Tuning a nanobody against ribonuclease P protein

The target is the ribonuclease P protein component from Chromatiaceae: MRKAERDSPCKRRGADRSFPKSARLISSKAFRDVFAESITNSDPFFVVRARPNLAETARLGIAVSKKCARRSVDRSRIKRIIRESFRWVRNDLPVMDYVVIARHAAVKRTNPRLFESLRSHWTKFSEPDA

The starting binder is this nanobody, numbered sequentially along the chain like the target: QVQLQESGGGLVQPGGSLRLSCAASGTTFRLGTAGWYRQAPGKERELVASILPGDRTGYAESVEGRFTISRDNVKNTLYLQMNSLKPEDTAMYYCRDLYSGSWGQGTQVTVSS

The predicted pose of the binder on its target:
Amino acid sequence: MRKAERDSPCKRRGADRSFPKSARLISSKAFRDVFAESITNSDPFFVVRARPNLAETARLGIAVSKKCARRSVDRSRIKRIIRESFRWVRNDLPVMDYVVIARHAAVKRTNPRLFESLRSHWTKFSEPDA
Amino acid sequence: QVQLQESGGGLVQPGGSLRLSCAASGTTFRLGTAGWYRQAPGKERELVASILPGDRTGYAESVEGRFTISRDNVKNTLYLQMNSLKPEDTAMYYCRDLYSGSWGQGTQVTVSS
């Protein structure tokens, strides 16, 4: 079990690629707050809504409905891709709650294309415009 | 770690205006990833306004149209212009660098007749 990142005084890029419970958006209230008041980025595959939080880290919520992806395997694949993309960048993201909503067009899109889409979304929150 | 110091709070009558400032030292307020929060007595701290890269802003419903968040990257300072103040705006106001997660010490705003 890796413990190094929990002992650091601040989050480090590239050193902590875990996805602990503290980085998960769990409560119904937290989801409602993001949906009620958030900053939104959208492309054909995903909508990302984000709202500053009171926690010490970025947190991720995922919405992949049966209307978006009828088959359970498709929903699982899309959720896994979302979690994996977030895991790689979460320590570089502002301390906000992020809800990623999958759109139907994501179902037939390849994994590399979905990762590219999500990376573009994360960049809009984590890097200043040049 | 970023050091943040709020100023500009005070006592004001309903309908009045105040401008809060948050001076940042250390790294930078880059710079588009910051927010203002408030905590009224006996209440939980809540988000008031945020500013993200590309000057994208967000506001709590209770303050939209009355408050304006802005920043000056040369002075490394975040601002909150508060107009049409109401008694329910009475709170301790905190700035926060959303990149580092650091909080300021707070500045008191009291709206009272």
């Amino acid at each position: 079990m890796r413990k190094a990142e929990r002992d650091s005084p601040c989050k480090r890029r590239g050193a902590d690629r875990s996805f602990p419970k503290s980085a998960r958006l769990i409560s119904s209230k937290a989801f409602r707050d993001v949906f009620a008041e958030s900053i939104t980025n959208s492309d054909p595959f995903f909508v990302v809504r984000a709202r500053p939080n009171l926690a010490e880290t970025a947190r991720l919520g995922i919405a992949v409905s049966k209307k978006c992806a009828r088959r359970s395997v498709d929903r699982s694949r899309i959720k896994r891709i979302i979690r994996e993309s977030f895991r790689w960048v979460r320590n570089d993201l502002p301390v906000m709650d992020y809800v990623v909503i999958a759109r139907h067009a994501a179902v037939k899109r390849t994994n590399p294309r979905l990762f590219e889409s999500l990376r573009s979304h994360w960049t809009k929150f984590s890097e200043p415009d040049a | 770690q970023v050091q943040l110091q709020e100023s500009g709070g005070g006592l004001v009558q309903p309908g009045g205006s105040l401008r809060l400032s948050c001076a940042a030292s250390g790294t930078t307020f880059r710079l588009g990833t910051a927010g203002w929060y408030r905590q009224a007595p006996g209440k939980e701290r809540e988000l008031v306004a945020s500013i993200l890269p590309g000057d994208r802003t967000g506001y709590a419903e209770s303050v939209e149209g009355r408050f304006t968040i802005s920043r000056d990257n040369v002075k490394n300072t975040l601002y909150l212009q508060m107009n049409s103040l109401k008694p329910e705006d009475t709170a301790m106001y905190y700035c926060r660098d959303l990149y580092s997660g650091s909080w300021g010490q707070g500045t008191q705003v009291t709206v009272s007749s």

All the structures and binding outcomes here come from computation, and none has been measured.

1. What does G101A do in the binder's third binding loop, CDR3? Gly101 only grazes the target's Val95. With alanine there, predicted affinity rises. The added methyl group rests against Val95, probably turning a marginal touch into a useful hydrophobic contact at little cost in space. This design becomes the parent, the one on which the next replacement is made and against which it is judged.

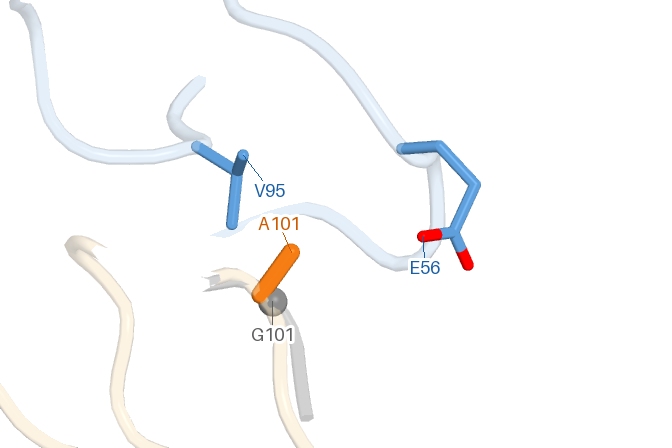
G101A beside the target's Glu56 and Val95, with the old side chain in gray, the new one in orange and target residues in blue. The close-ups each come from a single predicted structure, whose polar contacts are dashed; the text goes by what most predictions agree on, which may be fewer bonds.

2. How does G54R fare in CDR2? The binder's Gly54 has no consistent contact with the target. Predicted affinity is essentially unchanged. Arg54 forms a hydrogen bond to the target's Asp129, but through its backbone, so the long charged side chain seems to add little. The parent keeps its glycine.

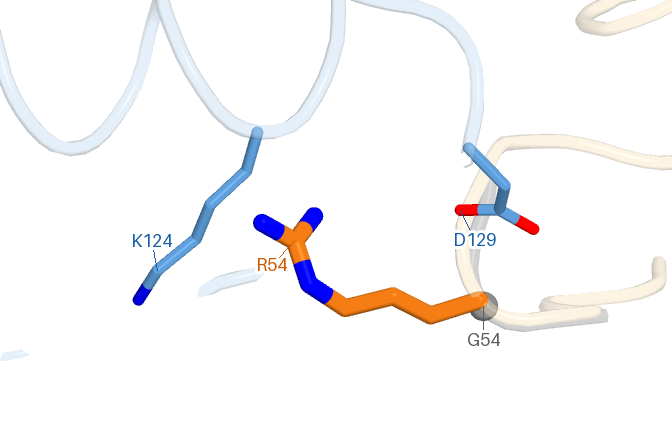
G54R with the target's Lys124 and Asp129.

3. What happens when S50K, L52N and Y99K come together? In CDR2, Ser50 lies against the target's Pro52, and Leu52 against its Ile39, Met96 and Phe125. Tyr99, in CDR3, brushes the target's Asp92, Pro94 and Glu127. The result is a large predicted loss, and the variant cannot be placed reliably on the target. Putting charged and polar groups against a hydrophobic patch is a plausible cause, though this step cannot single out a replacement. All three are dropped.

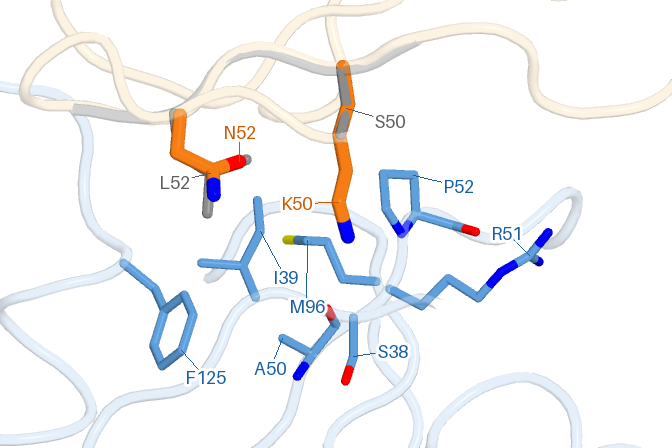
L52N and S50K overlaid on the parent's pose, near target residues including Ile39, Pro52, Met96 and Phe125.

4. What comes of a longer side chain at position 101, with A101M? The parent's alanine touches the target's Val95. The methionine version is a poorer predicted binder. It keeps that contact and also reaches the target's Glu56, so touching more is not enough. A flexible, nonpolar chain may pay a price for settling beside a carboxylate that prefers water or a polar partner. Ala101 stays.

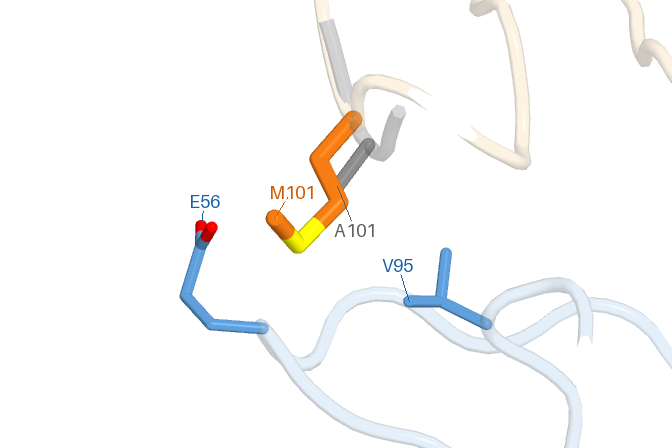
A101M next to the target's Glu56 and Val95.

5. How does the interface respond to S50R? The binder's small Ser50 sits against the target's Pro52. Predicted affinity falls sharply, and the model finds no dependable binding arrangement. Arginine probably needs more room than this spot offers, and a proline ring cannot offset its charge. Lysine at this position may have caused similar trouble in step 3. The parent is unchanged.

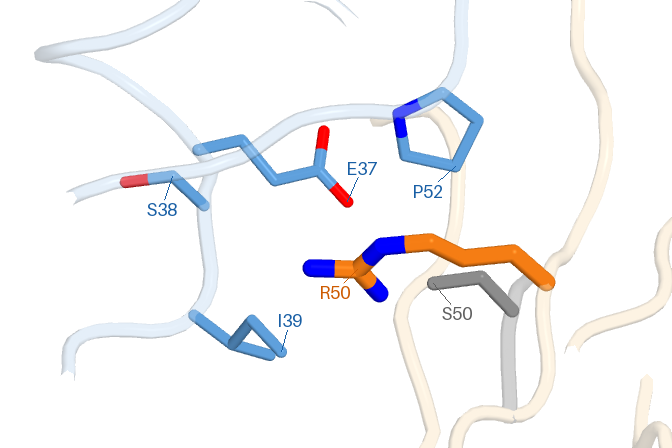
S50R with the target's Glu37, Ser38, Ile39 and Pro52.

6. What about pairing G32D in CDR1 with Y99K in CDR3? Gly32 just skims the target's Glu127, while Tyr99 lightly touches its Asp92, Pro94 and Glu127. The pair brings a predicted gain. Asp32 now leans on the target's Pro128, and Lys99 donates a hydrogen bond to the backbone of its Ser126. Both seem to engage the target's C-terminal end more firmly, and lysine suits these acidic surroundings, but the credit cannot be divided. Both enter the parent, which also suggests that Y99K was not the main problem in step 3.

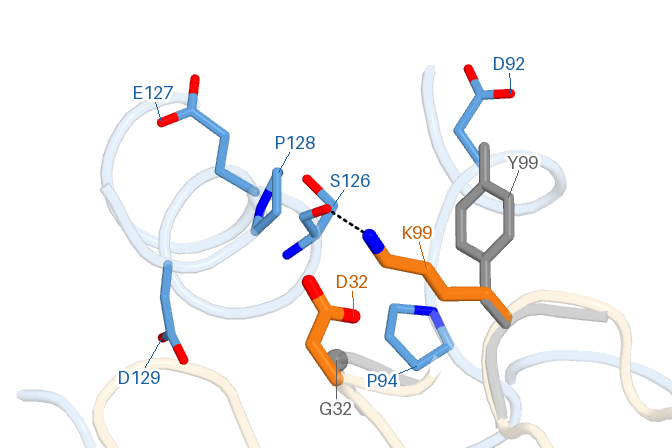
Y99K and G32D among the target's Asp92, Pro94 and Ser126 through Asp129.

7. Where does the combination of T33S, L52H and G54R lead? Thr33, in CDR1, contacts the target's Pro94, and Leu52 contacts its Ile39, Met96 and Phe125. In this parent, the backbone of Gly54 already hydrogen-bonds to the target's Asp129. The new design is a better predicted binder. Ser33 and Arg54 keep their predecessors' contacts, while His52 holds on to Ile39 and Met96 and trades Phe125 for the target's Pro52. The binder's Leu98 and Lys99 also come to rest on Pro94. A smaller residue at 33 and a flat ring at 52 may let the loops settle more snugly, though neither is tested alone. All three are carried forward.

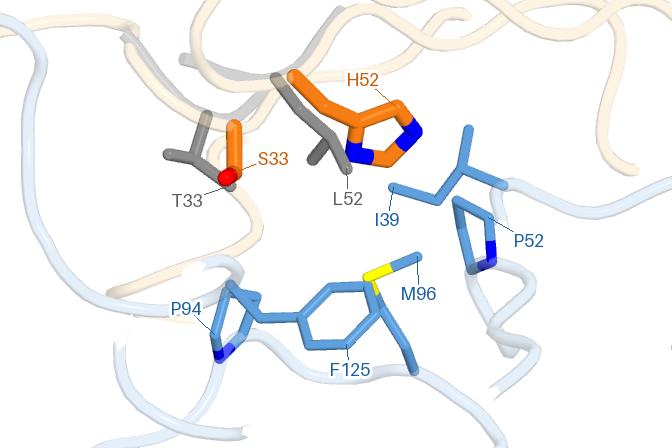
L52H and T33S with the target's Ile39, Pro52, Pro94, Met96 and Phe125.

8. What is the effect of restoring glycines with D32G, R54G and A101G? Asp32 touches the target's Pro128, although it lies near the like-charged Asp129. The backbone of Arg54 bonds to Asp129, and Ala101 meets the target's Val95. Predicted affinity is lower. Positions 32 and 54 lose their steady contacts, and Gly101 hardly reaches Val95. The binder's Arg96 also loses a salt bridge to the target's Glu56, and Leu98 and Lys99 slip off Pro94. Flexible glycines may loosen the loops as a whole, and step 1 suggests that losing Ala101 is part of the cost. The parent stands.

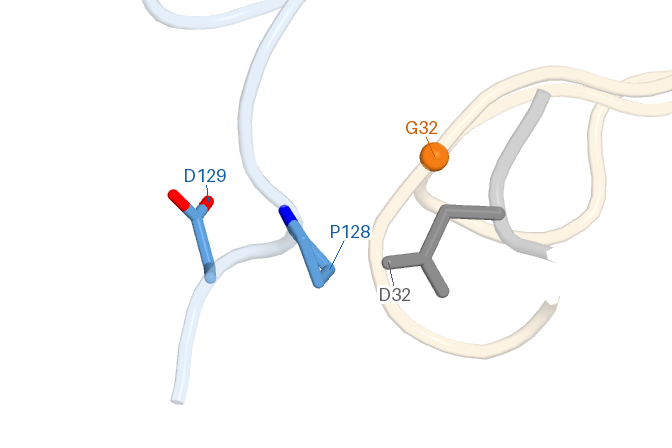
D32G beside the target's Pro128 and Asp129.

9. How do P53R and R96D play out? The binder's Pro53, in CDR2, makes only glancing contact with the target's Lys124, Phe125, Glu127 and Asp129. Its Arg96, in CDR3, hydrogen-bonds to the backbone of the target's Asn53 and Ala55 and forms the salt bridge with Glu56. This is a much poorer predicted binder, with no trustworthy pose. Aspartate cannot donate those hydrogen bonds and would be expected to repel Glu56, while removing the proline could alter the shape of CDR2. Either might account for the result, and neither is kept.

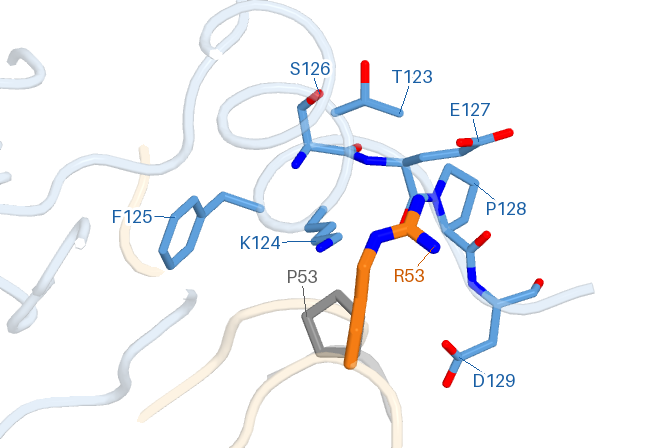
P53R superimposed on the parent's pose, alongside the target's Thr123 through Asp129.

10. What does Y59R do at the end of CDR2? The binder's Tyr59 has just a faint contact with the target's Glu37. Predicted affinity falls steeply, and the position of the binder becomes uncertain. So slight a contact does not explain this. The tyrosine may support the nanobody's own structure, but that is conjecture. It remains in the parent.

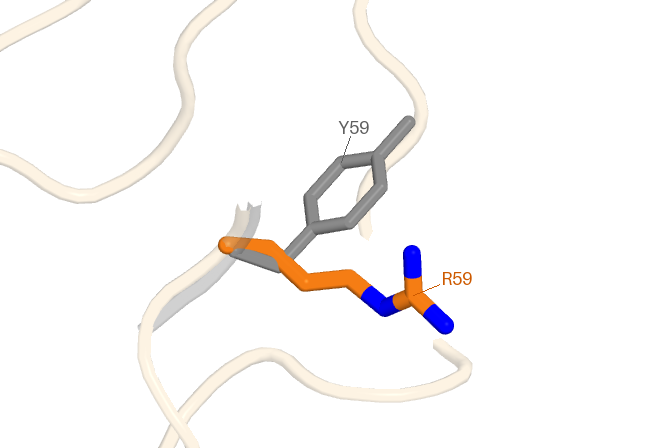
Y59R laid onto the parent's pose, with no target residue near enough to be drawn.

11. Does it matter which basic residue sits at position 99, as in K99R? Lys99 hydrogen-bonds to the backbone of the target's Asp92 and Ser126 and lies along its Pro94. Predicted affinity holds about level. Arg99 keeps the Ser126 bond and swaps Asp92 for the backbone of Glu127, while both it and the binder's Leu98 lose contact with Pro94. Either long hydrogen-bond donor seems able to find backbone oxygens here. The parent retains lysine.

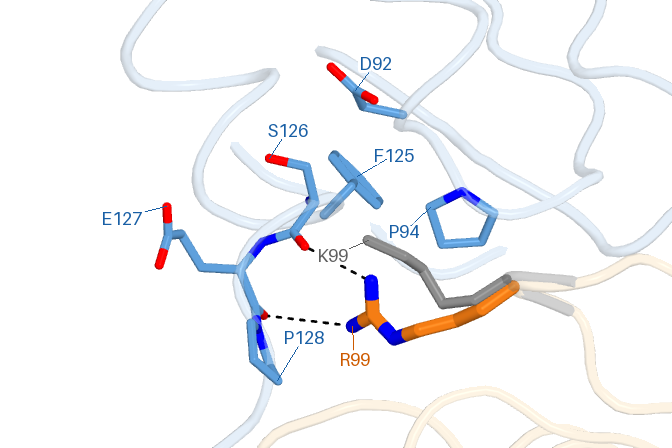
K99R with the target's Asp92, Pro94 and Phe125 through Pro128.

12. What follows from D32S together with A101L? Asp32 rests on the target's Pro128, close to the negative Asp129, and Ala101 rests on its Val95. The predicted loss is large. Ser32 still touches Pro128 and removes the charge conflict. Leu101 keeps Val95 but extends to the target's Arg13 and Glu56, and the salt bridge from the binder's Arg96 to Glu56 disappears. As with methionine in step 4, nonpolar bulk beside Glu56 is a likely culprit, although the serine may contribute. Both replacements are discarded.

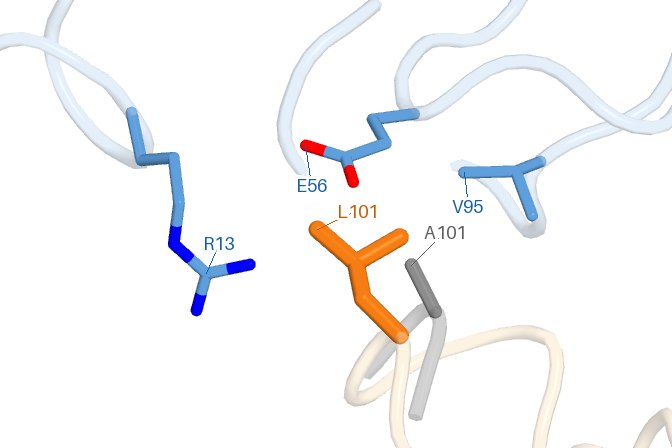
A101L near the target's Arg13, Glu56 and Val95.

13. How does the conservative replacement L98V fare in CDR3? Leu98 nestles among the target's Pro52, Pro94 and Val95, and its backbone hydrogen-bonds to the backbone of Val95. Predicted affinity is far lower. Yet Val98 keeps all of these contacts and adds the target's Met96. Elsewhere, the binder's Arg56 gains a bond to the backbone of the target's Thr40, and Ser33 loses Pro94. These shifts hardly account for so large a drop. Perhaps valine, shorter and branched nearer the backbone, fills the space less well. Leu98 stays.

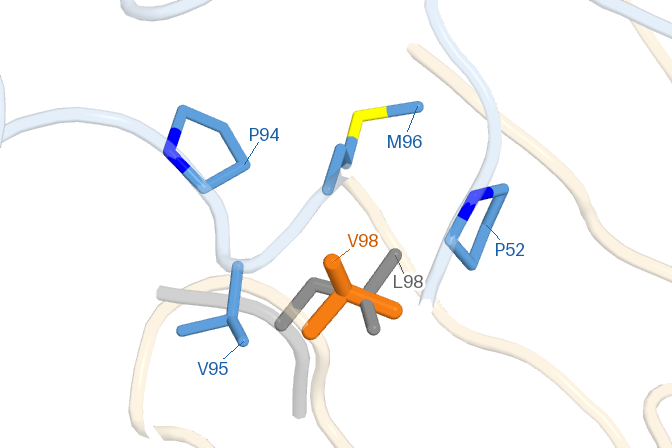
L98V among the target's Pro52, Pro94, Val95 and Met96.

14. What do S33I, P53W and R96Q do as a set? The binder's Ser33 touches the target's Pro94, and its Pro53 skirts the target's C-terminal end. Its Arg96 bonds to the target's Asn53, Ala55 and Glu56. The outcome is a heavy predicted loss, with no credible docking position. Two replacements add bulk, and glutamine gives up the charge needed for the salt bridge. As in step 9, positions 53 and 96 change together, so their effects cannot be separated. The parent carries on unaltered.

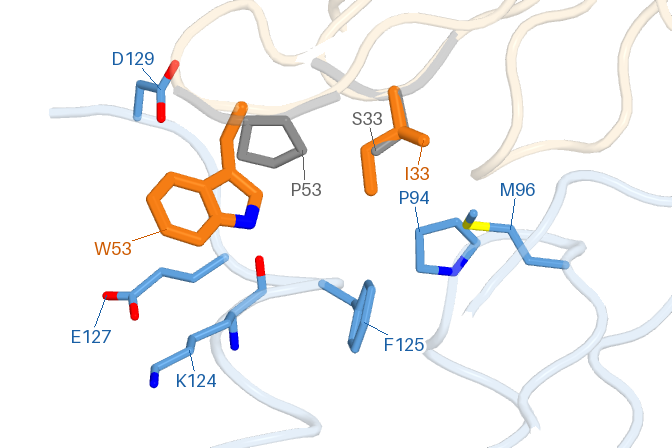
P53W and S33I overlaid on the parent's pose, with target residues including Pro94, Met96, Phe125 and Asp129.

15. What happens with R54G on its own? The binder's Arg54 uses its backbone to hydrogen-bond to the target's Asp129. There is no appreciable change in predicted affinity. Gly54 makes the same bond, so the side chain appears dispensable, in agreement with step 2. This points to the other replacements as the main causes of the gain in step 7 and the loss in step 8. The parent keeps Arg54.

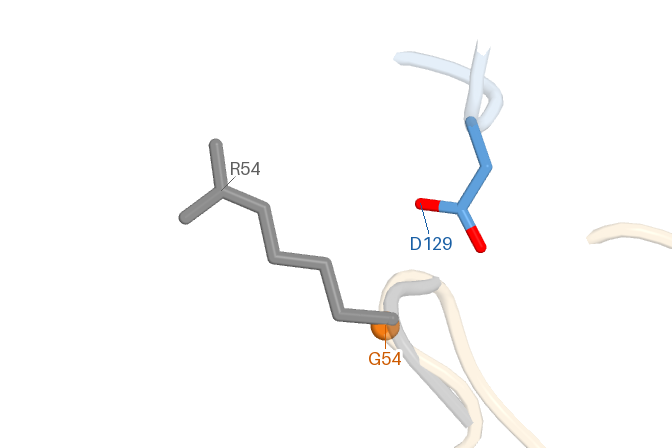
R54G beside the target's Asp129.

16. How does the binder take R30H, D55G and L98Q? Arg30, in CDR1, grazes the target's Asp129, and Asp55, in CDR2, sits near that same negative charge. Leu98 contacts the target's Pro52, Pro94 and Val95. Predicted affinity falls. His30 has no lasting contact, and Gly55 removes the repulsion but only brushes Asp129. Gln98 keeps the backbone bond and both prolines but no longer presses against Val95, and the binder's Ser50 loses the target's Pro52. A polar amide probably suits this hydrophobic spot less well than leucine, though the other replacements may share the blame. None is adopted.

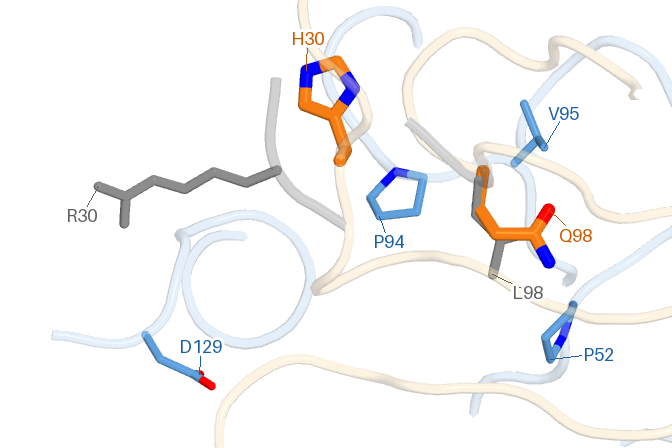
L98Q and R30H with the target's Pro52, Pro94, Val95 and Asp129.

17. What is the result of D32Y, S33F and A101R? The binder's Asp32, Ser33 and Ala101 lie against the target's Pro128, Pro94 and Val95, respectively. The variant is a poorer predicted binder. Those contacts all survive, Phe33 adds the target's Phe125 and Ser126, and Arg101 hydrogen-bonds to the backbone of its Glu56 and Asn91. The binder's Pro53 gains Pro128, but Arg54 loses its bond to Asp129. The larger side chains may displace the target's C-terminal end, though the contacts give no clear explanation. The parent is retained.

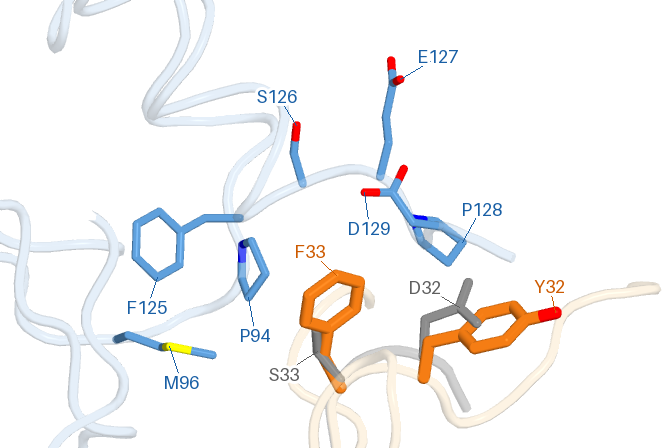
S33F and D32Y with the target's Pro94, Met96 and Phe125 through Asp129.

The best design overall is the one from step 7. It carries G32D, T33S, L52H, G54R, Y99K and G101A, and is a much better predicted binder than the starting nanobody, with a confidently modelled interface.

Its sequence is: QVQLQESGGGLVQPGGSLRLSCAASGTTFRLDSAGWYRQAPGKERELVASIHPRDRTGYAESVEGRFTISRDNVKNTLYLQMNSLKPEDTAMYYCRDLKSASWGQGTQVTVSS

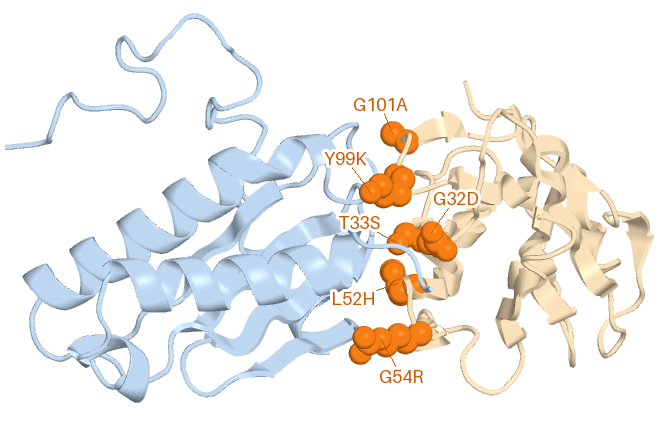
The whole final complex, with the target in pale blue, the binder in pale orange and the side chains that differ from the start as orange spheres.

For this target, the predictions favor a close fit over the hydrophobic surface formed by its Ile39, Pro52, Pro94, Val95 and Met96. On the binder, that means leucine at 98, with its backbone bond to Val95, and small side chains at 50 and 101, serine and alanine. Ser33 and His52 fit well as a pair. The framework's Tyr37, Arg45, Leu47 and Trp103 cover the target's Arg51 through Leu54, and the binder's Arg56 contacts the target's Ile39, Asn41 and Lys124, though none of these binder residues was varied.

Around that core, the predictions favor long, positively charged hydrogen-bond donors: Arg96 toward the target's Asn53, Ala55 and Glu56, and lysine or arginine at 99 toward the backbone of its Ser126. Asp32 is accommodated against the target's Pro128 despite the nearby negative charge, and position 54 accepts glycine or arginine.

The changes to avoid, by these predictions, are a long basic residue at 50, bulk at 101, valine or probably a polar residue at 98, and arginine in place of Tyr59. The binder's Pro53 and Arg96 are safest left alone, although they were only ever replaced together. Extra contacts from larger side chains are no guarantee of higher predicted affinity.